# A minibinder meets a regulator of rhamnose utilization

Let's begin with a phenylalanine. It sits on a helix of our target, a transcriptional regulator of rhamnose utilization from Algibacter lectus, and offers a broad, nonpolar ring for a binder to lean on. Our binder has 75 residues, and the target sequence may represent a single domain.

Target: MLIDWNVHAKKNNNFVFQDFGKSFYTTLKEATPAFQKYKKIILVYPVFTHHPIETVKYFKSYCKEAGFNFDIITNPKEFIIKKNEAYISVSDRVLGFFLEQCRSNNYEPGTDVGFLSYNETPMKQFIYKGISVISTDFKVLGAKAASFVSEEARIQEYIPTKLILRDSL

Starting binder: MIRIYILRKGDRYIEIIVDSDPDDPDSEALVTVIDLKTGKSVSFKIPDKNLEQFKAGMYDIGFELIFSKTIKVNN

Predicted starting complex, target first:
Amino acid sequence: MLIDWNVHAKKNNNFVFQDFGKSFYTTLKEATPAFQKYKKIILVYPVFTHHPIETVKYFKSYCKEAGFNFDIITNPKEFIIKKNEAYISVSDRVLGFFLEQCRSNNYEPGTDVGFLSYNETPMKQFIYKGISVISTDFKVLGAKAASFVSEEARIQEYIPTKLILRDSL
Amino acid sequence: MIRIYILRKGDRYIEIIVDSDPDDPDSEALVTVIDLKTGKSVSFKIPDKNLEQFKAGMYDIGFELIFSKTIKVNN
Repeated sequence: MLIDWNVHAKKNNNFVFQDFGKSFYTTLKEATPAFQKYKKIILVYPVFTHHPIETVKYFKSYCKEAGFNFDIITNPKEFIIKKNEAYISVSDRVLGFFLEQCRSNNYEPGTDVGFLSYNETPMKQFIYKGISVISTDFKVLGAKAASFVSEEARIQEYIPTKLILRDSL
Repeated sequence: MIRIYILRKGDRYIEIIVDSDPDDPDSEALVTVIDLKTGKSVSFKIPDKNLEQFKAGMYDIGFELIFSKTIKVNN
């Protein structure tokens, strides 16, 4: 899903946006201490995803600037986890593949391999010992949308992405 | 599938129209929020599984659900 403010604010008055770029980059920087124990960070960006392509650009920029080895995988069915690597995924199907492989290899998430999921869901805090997420704050998005339409105040803002660290990273 | 919600806060009424494809495993919803007095609106694509968090944000600022309807669309 891509929604971007690239505006003239007057254009159609629909300017409460998710930030898939700058806020994502900033939030990856917050996660840097958690990434340090891994020798490579891999973005899993499947060809079937609706997630915005600019995520790939900002991921690469982050890794280069922070000094991490990195790779990008677009075919998640051939996804093979390796010890001491961390994975960032925009697809919840990949989380299932990751956990299956952890079980098969007797890897401990957060210790032997890392996982950071895009977007929070209620179940992620309960899966295994908790899945780390980087997520649009959908409660804030909803509140700002309601305020935007019901009030005369102009709102032109990107809704922040936040990091929630759990045991998977 | 079309889901319609009407929320109220004091004398303010907003409508949320959610258009989603239940057959897509990575489904996203087109969500439109509309002020019923003025017609001012905003639309997003968000993952369908995040719709409840999105609505909860509106409840947090004082809106309350007063109507909902689900319309299944057969293709």

That phenylalanine is the target's F138, contacted by binder residues I46, P47 and N50. Further along the target helix, L141, G142, A145, A146 and V149 form a nonpolar surface, met by the binder's strands and helix. Elsewhere, the target's D92, R93 and K139 make salt bridges.

Every structure and binding effect here, however believable, is computed rather than measured. Each variant is compared with the working design, the best so far, and mutations always refer to the binder.

## 1. Q53M and G57Q

This pair is predicted to weaken binding severely, so we keep the starting design. Both helix positions originally just graze the target. Now M53 packs against the target's F138, and Q57 against K139 and G142. But the pose shifts, and binder I14 loses target A146, while K40 loses V149 and its hydrogen bond to F148. Perhaps the helix has no room for the extra bulk.

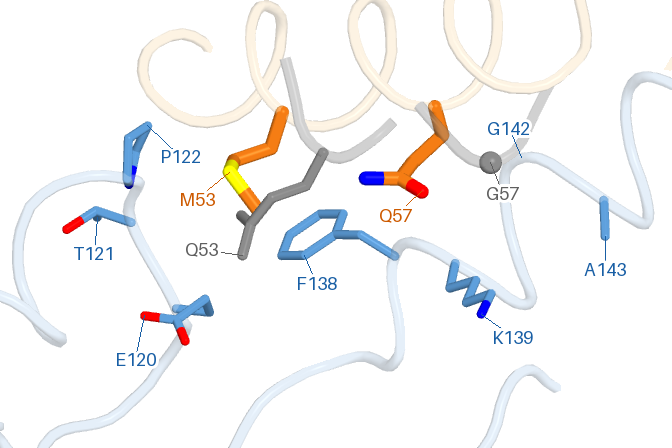
Q53M and G57Q near target F138, K139 and G142, with old side chains gray, new ones orange and target residues blue. These views use one predicted model apiece and draw its polar contacts as dashes; the description keeps to bonds found in a majority of the models.

## 2. K40L and F54L

These mutations are predicted to be tolerated, with no real gain, and are not kept. On the binder's fourth strand, L40 preserves the lysine's packing on target F148 and V149 and adds E152, but cannot make its hydrogen bonds. In the helix, L54 holds target L141 and G142 but loses A145. Leucine may supply enough of the nonpolar contact at both positions.

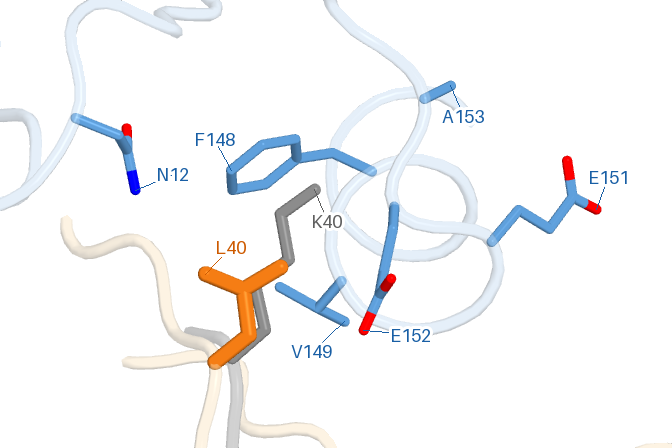
K40L beside target F148, V149, E151 and E152.

## 3. V33E and I61V

Here the variant is far inferior by the score, and we set it aside. On the third strand, E33 keeps the valine's contact with target V149 and adds A146, while the helix's V61 still touches A143. The pose shifts, gaining contacts around target R93 but pulling binder K40 off F148 and V149. A carboxylate on a nonpolar surface is a likely cost, though I61V may contribute.

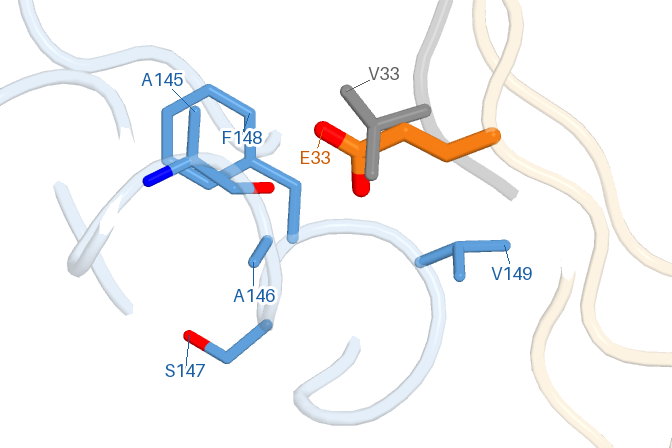
V33E facing target A145, A146 and V149.

## 4. P25Y and V33Y

The two tyrosines are predicted to be highly damaging, and neither stays. Previously, P25 lay in a loop without steady target contact, and V33 packed on target V149. No reliable pose emerges for the variant, so we can only suspect that a large ring crowds position 33.

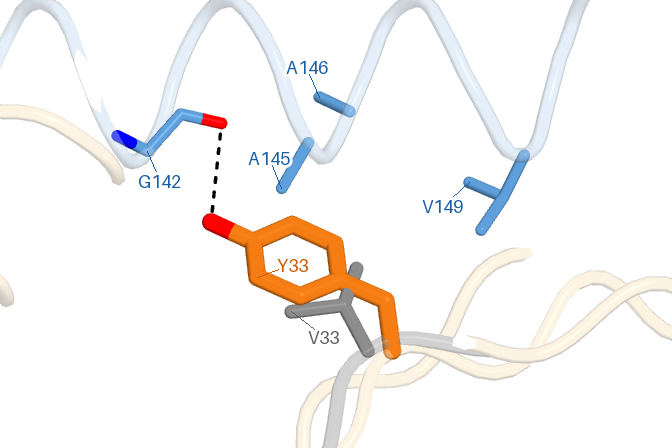
V33Y near target A145, A146 and V149.

## 5. V42I and K45V

Together, these fourth-strand mutations are predicted to strengthen binding, and the variant becomes our working design. I42 keeps the valine's contacts with target A145, F148 and V149, and its extra carbon extends the packing to V16. V45 retains the backbone hydrogen bond to target Q18, while adding packing and a backbone hydrogen bond with W5. Binder D24 and D26 also gain contacts with target R93 and S91, respectively. Fuller nonpolar packing is a plausible explanation, but we cannot divide the credit.

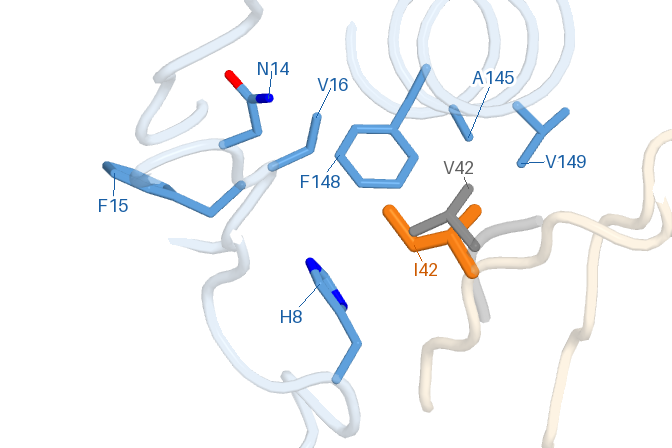
V42I among target V16, A145, F148 and V149.

## 6. E28I

On its own, E28I is predicted to improve binding, and we carry it forward. The third-strand glutamate packed against target W5 and H50 and made hydrogen bonds to H50. Isoleucine keeps the packing and gives up those bonds. Why might that help? Tucking a charge against aromatic rings means stripping away water, a cost the hydrogen bonds may not have repaid.

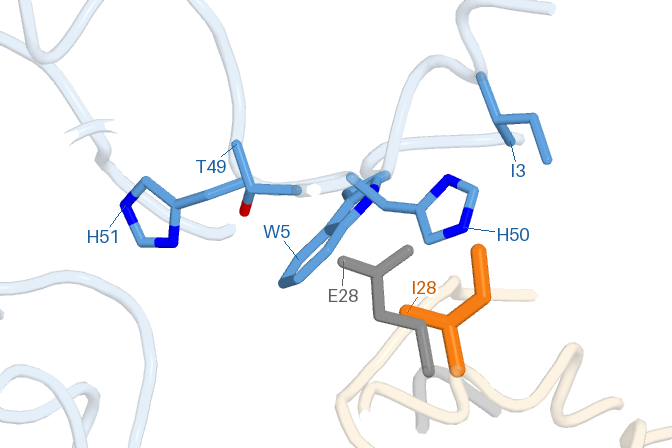
E28I next to target W5 and H50.

## 7. R12N and N50R

This combination is predicted to impair binding sharply and is dropped. On the second strand, R12 only brushed target S150, and N12 has no steady contact. In the helix, R50 retains the asparagine's hydrogen bond to target E120 and packing on F138, and adds N119. It also brings a positive charge near the target's K124. Repulsion may outweigh the new contacts, though losing R12 could matter too.

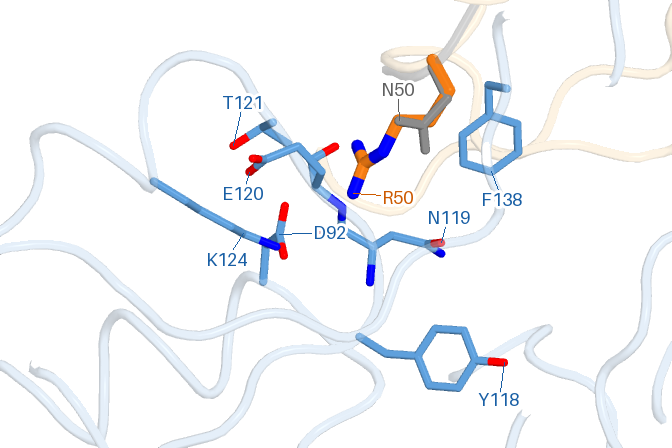
N50R near target N119, E120, K124 and F138.

## 8. I46R and I61V

We get a variant that is much inferior by the score, so the working design stands. R46, on the fourth strand, still packs on target F138, and V61 on A143. Yet the strand rearranges: binder S43 gains backbone hydrogen bonds to target L2 and D4, while I42 loses A145, F44 loses V16, and V45 loses its bond to W5. Arginine may suit this nonpolar spot poorly, but I61V appears in both this setback and variant 3.

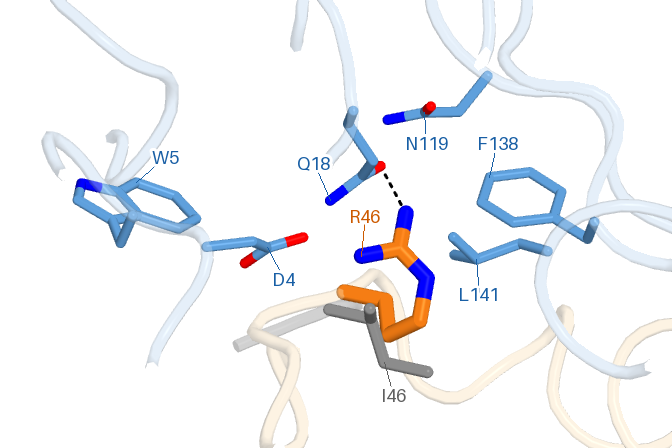
I46R beside target W5, F138 and L141.

## 9. Q53M and G57E

These helix mutations are predicted to weaken binding greatly and are left behind. Where the old residues made only glancing contact, M53 packs on target P122 and E57 on K139, with no salt bridge. Meanwhile, binder I14 loses target A146, F44 loses V16, and F54 loses L141. As in variant 1, new contacts seem to come at the expense of established ones.

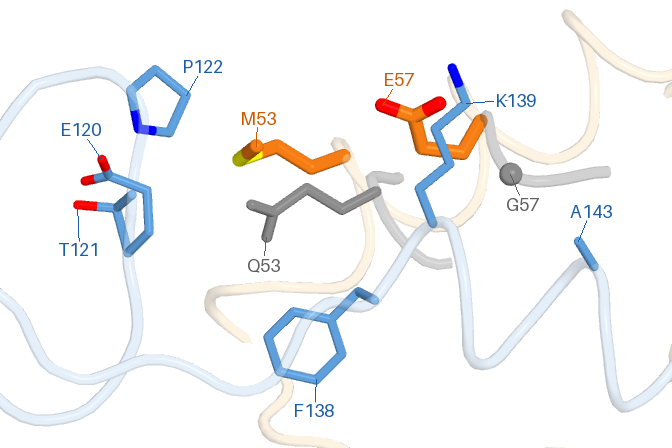
Q53M and G57E near target P122, F138 and K139.

## 10. Q53R

Q53R alone is predicted to be very damaging, and we keep glutamine. It lightly touched target E120, F138 and K139, whereas arginine only skims K139. Despite gains near target A145 and S150, binder I14, I28 and F44 lose A146, W5 and V16, respectively. The local contacts do not explain so large an effect, but position 53 appears sensitive even with G57 intact.

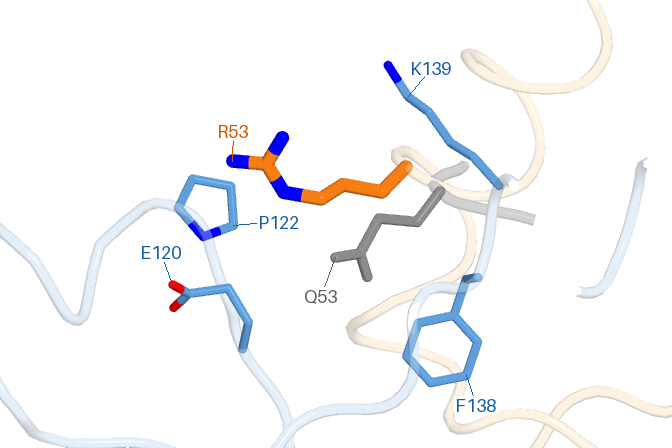
Q53R near target E120, F138 and K139.

## 11. F44K and A56N

The pair is predicted to impair binding severely and is discarded. F44, on the fourth strand, nestled among target H8, V16, L141 and A145, while the helix's A56 packed on K139. The variant has no dependable pose. Replacing an aromatic ring with a charge in a largely nonpolar pocket is the likelier cause, although A56N is never tested alone.

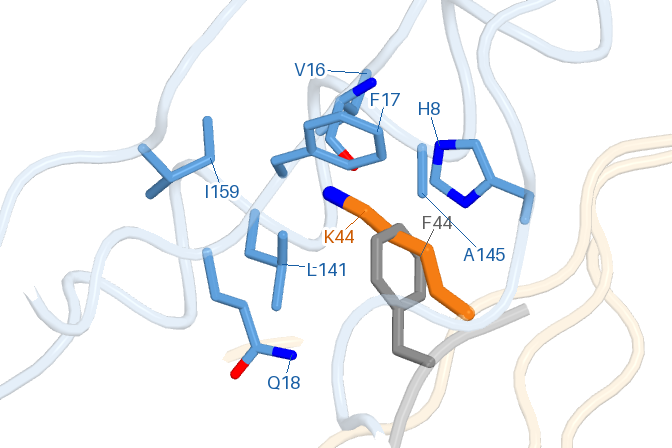
F44K, with the variant laid onto the earlier design's pose, near target H8, V16, L141 and A145.

## 12. P25I and S43D

This variant is predicted to be advantageous and becomes the working design. The loop proline scarcely reached target R93, but I25 packs on both D92 and R93, and neighboring D26 gains a hydrogen bond to the R93 backbone. On the fourth strand, D43 packs on target H8, where S43 made a backbone hydrogen bond, and V45 loses its backbone bond to W5. A better-seated loop may explain the gain, though either mutation could contribute.

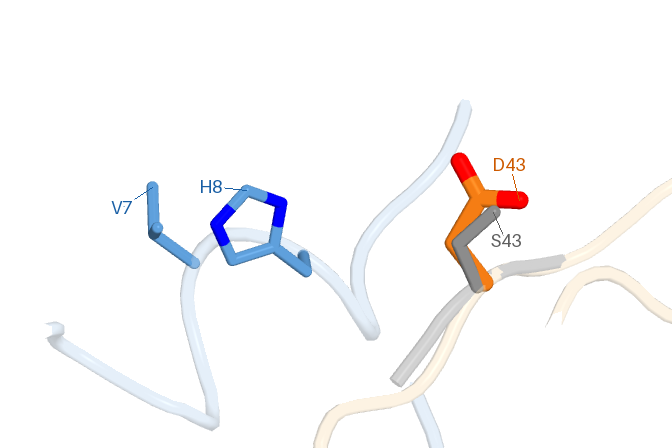
S43D beside target V7 and H8.

## 13. D26N and D60E

Modest as they look, these mutations are predicted to weaken binding drastically, and we keep both aspartates. D26 made hydrogen bonds to target S91, D92 and R93, plus a salt bridge with R93. Neutral N26 makes only faint contact, and binder D24 and I25 lose their hold too. In the helix, E60 preserves the salt bridge to target K139, so suspicion falls mainly on the charge lost at 26.

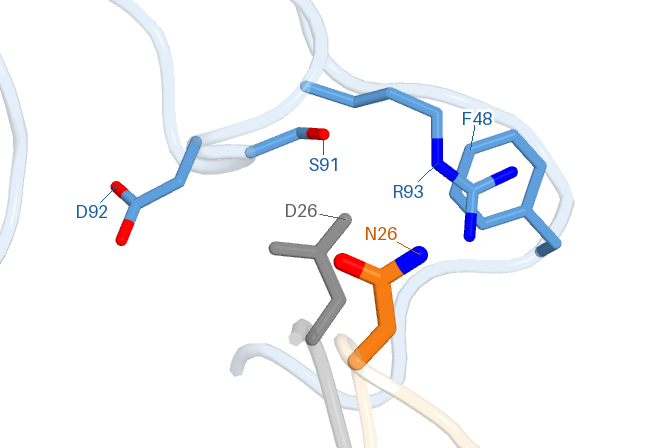
D26N near target S91, D92 and R93.

## 14. V33M and G57Q

By the score, this variant is far inferior, and it is not adopted. V33 packed on target A145 and V149, and G57 lay just within reach of K139 and A143. No convincing pose is found with the larger residues. Crowding would fit every variant at these positions, but neither is ever mutated alone.

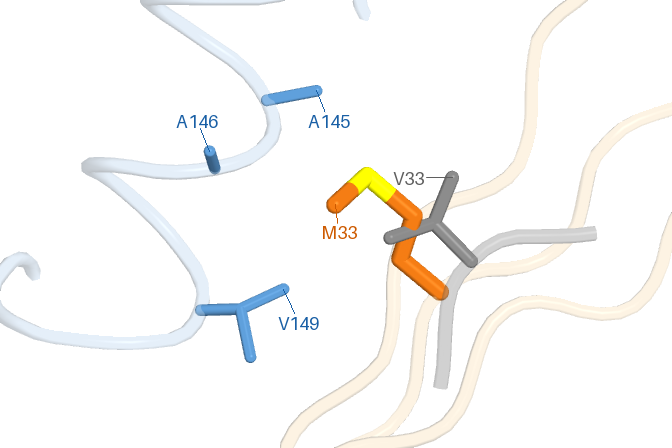
V33M facing target A145, A146 and V149.

## 15. S41I

This single mutation is predicted to be strongly damaging, so serine stays. On the fourth strand, S41 made a hydrogen bond to target K11, whereas isoleucine merely grazes F148 and V149. Binder R12 and T38 find new contacts, but R12 loses its salt bridge with target E151, I14 loses A146, and F44 loses V16. The small polar side chain may help position the strand.

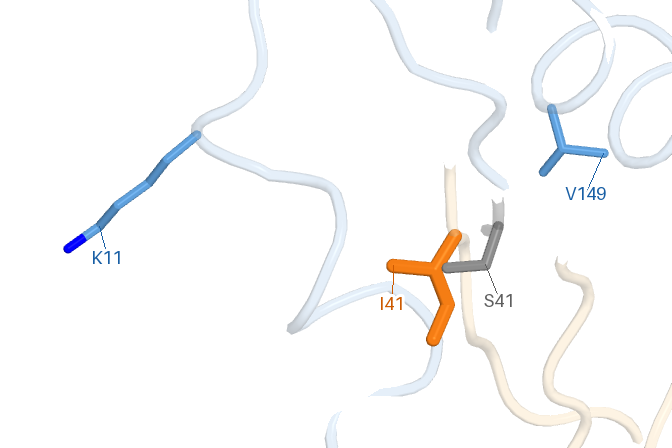
S41I near target K11 and V149.

## The resulting design

Our overall best is variant 12, carrying P25I, E28I, V42I, S43D and K45V. It is predicted to bind far more strongly than the starting design, with a confidently modelled interface.

Final binder: MIRIYILRKGDRYIEIIVDSDPDDIDSIALVTVIDLKTGKSIDFVIPDKNLEQFKAGMYDIGFELIFSKTIKVNN

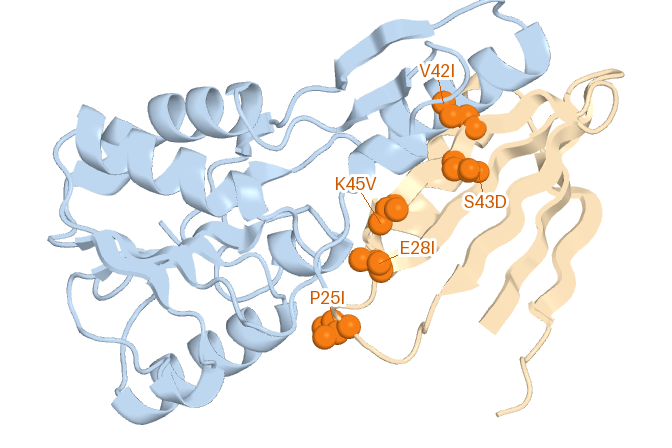
The final complex, with the target pale blue, the binder pale orange and side chains that differ from the start as orange spheres.

## What this target wants

The predictions favor a nonpolar center. Binder I42 and F44 cover the target surface around V16, L141 and A145, flanked by V33, F54 and M58. I46 and P47 rest on target F138, while I28 and V45 meet W5. At position 28, isoleucine is preferred even over a hydrogen-bonding glutamate.

Around that center, they favor specific polar partners: binder D26 for the target's S91 to R93 stretch, supported by D24 and packing from I25, a serine at 41 for target K11, and an acidic residue at 60 for target K139.

They favor keeping V33, Q53, G57 and I61, and avoiding charges at 33, 44 and 46 or arginine at 50, near target K124. Most of these cautions rest on paired mutations and remain tentative. Above all, the predictions favor new contacts that leave the established packing in place.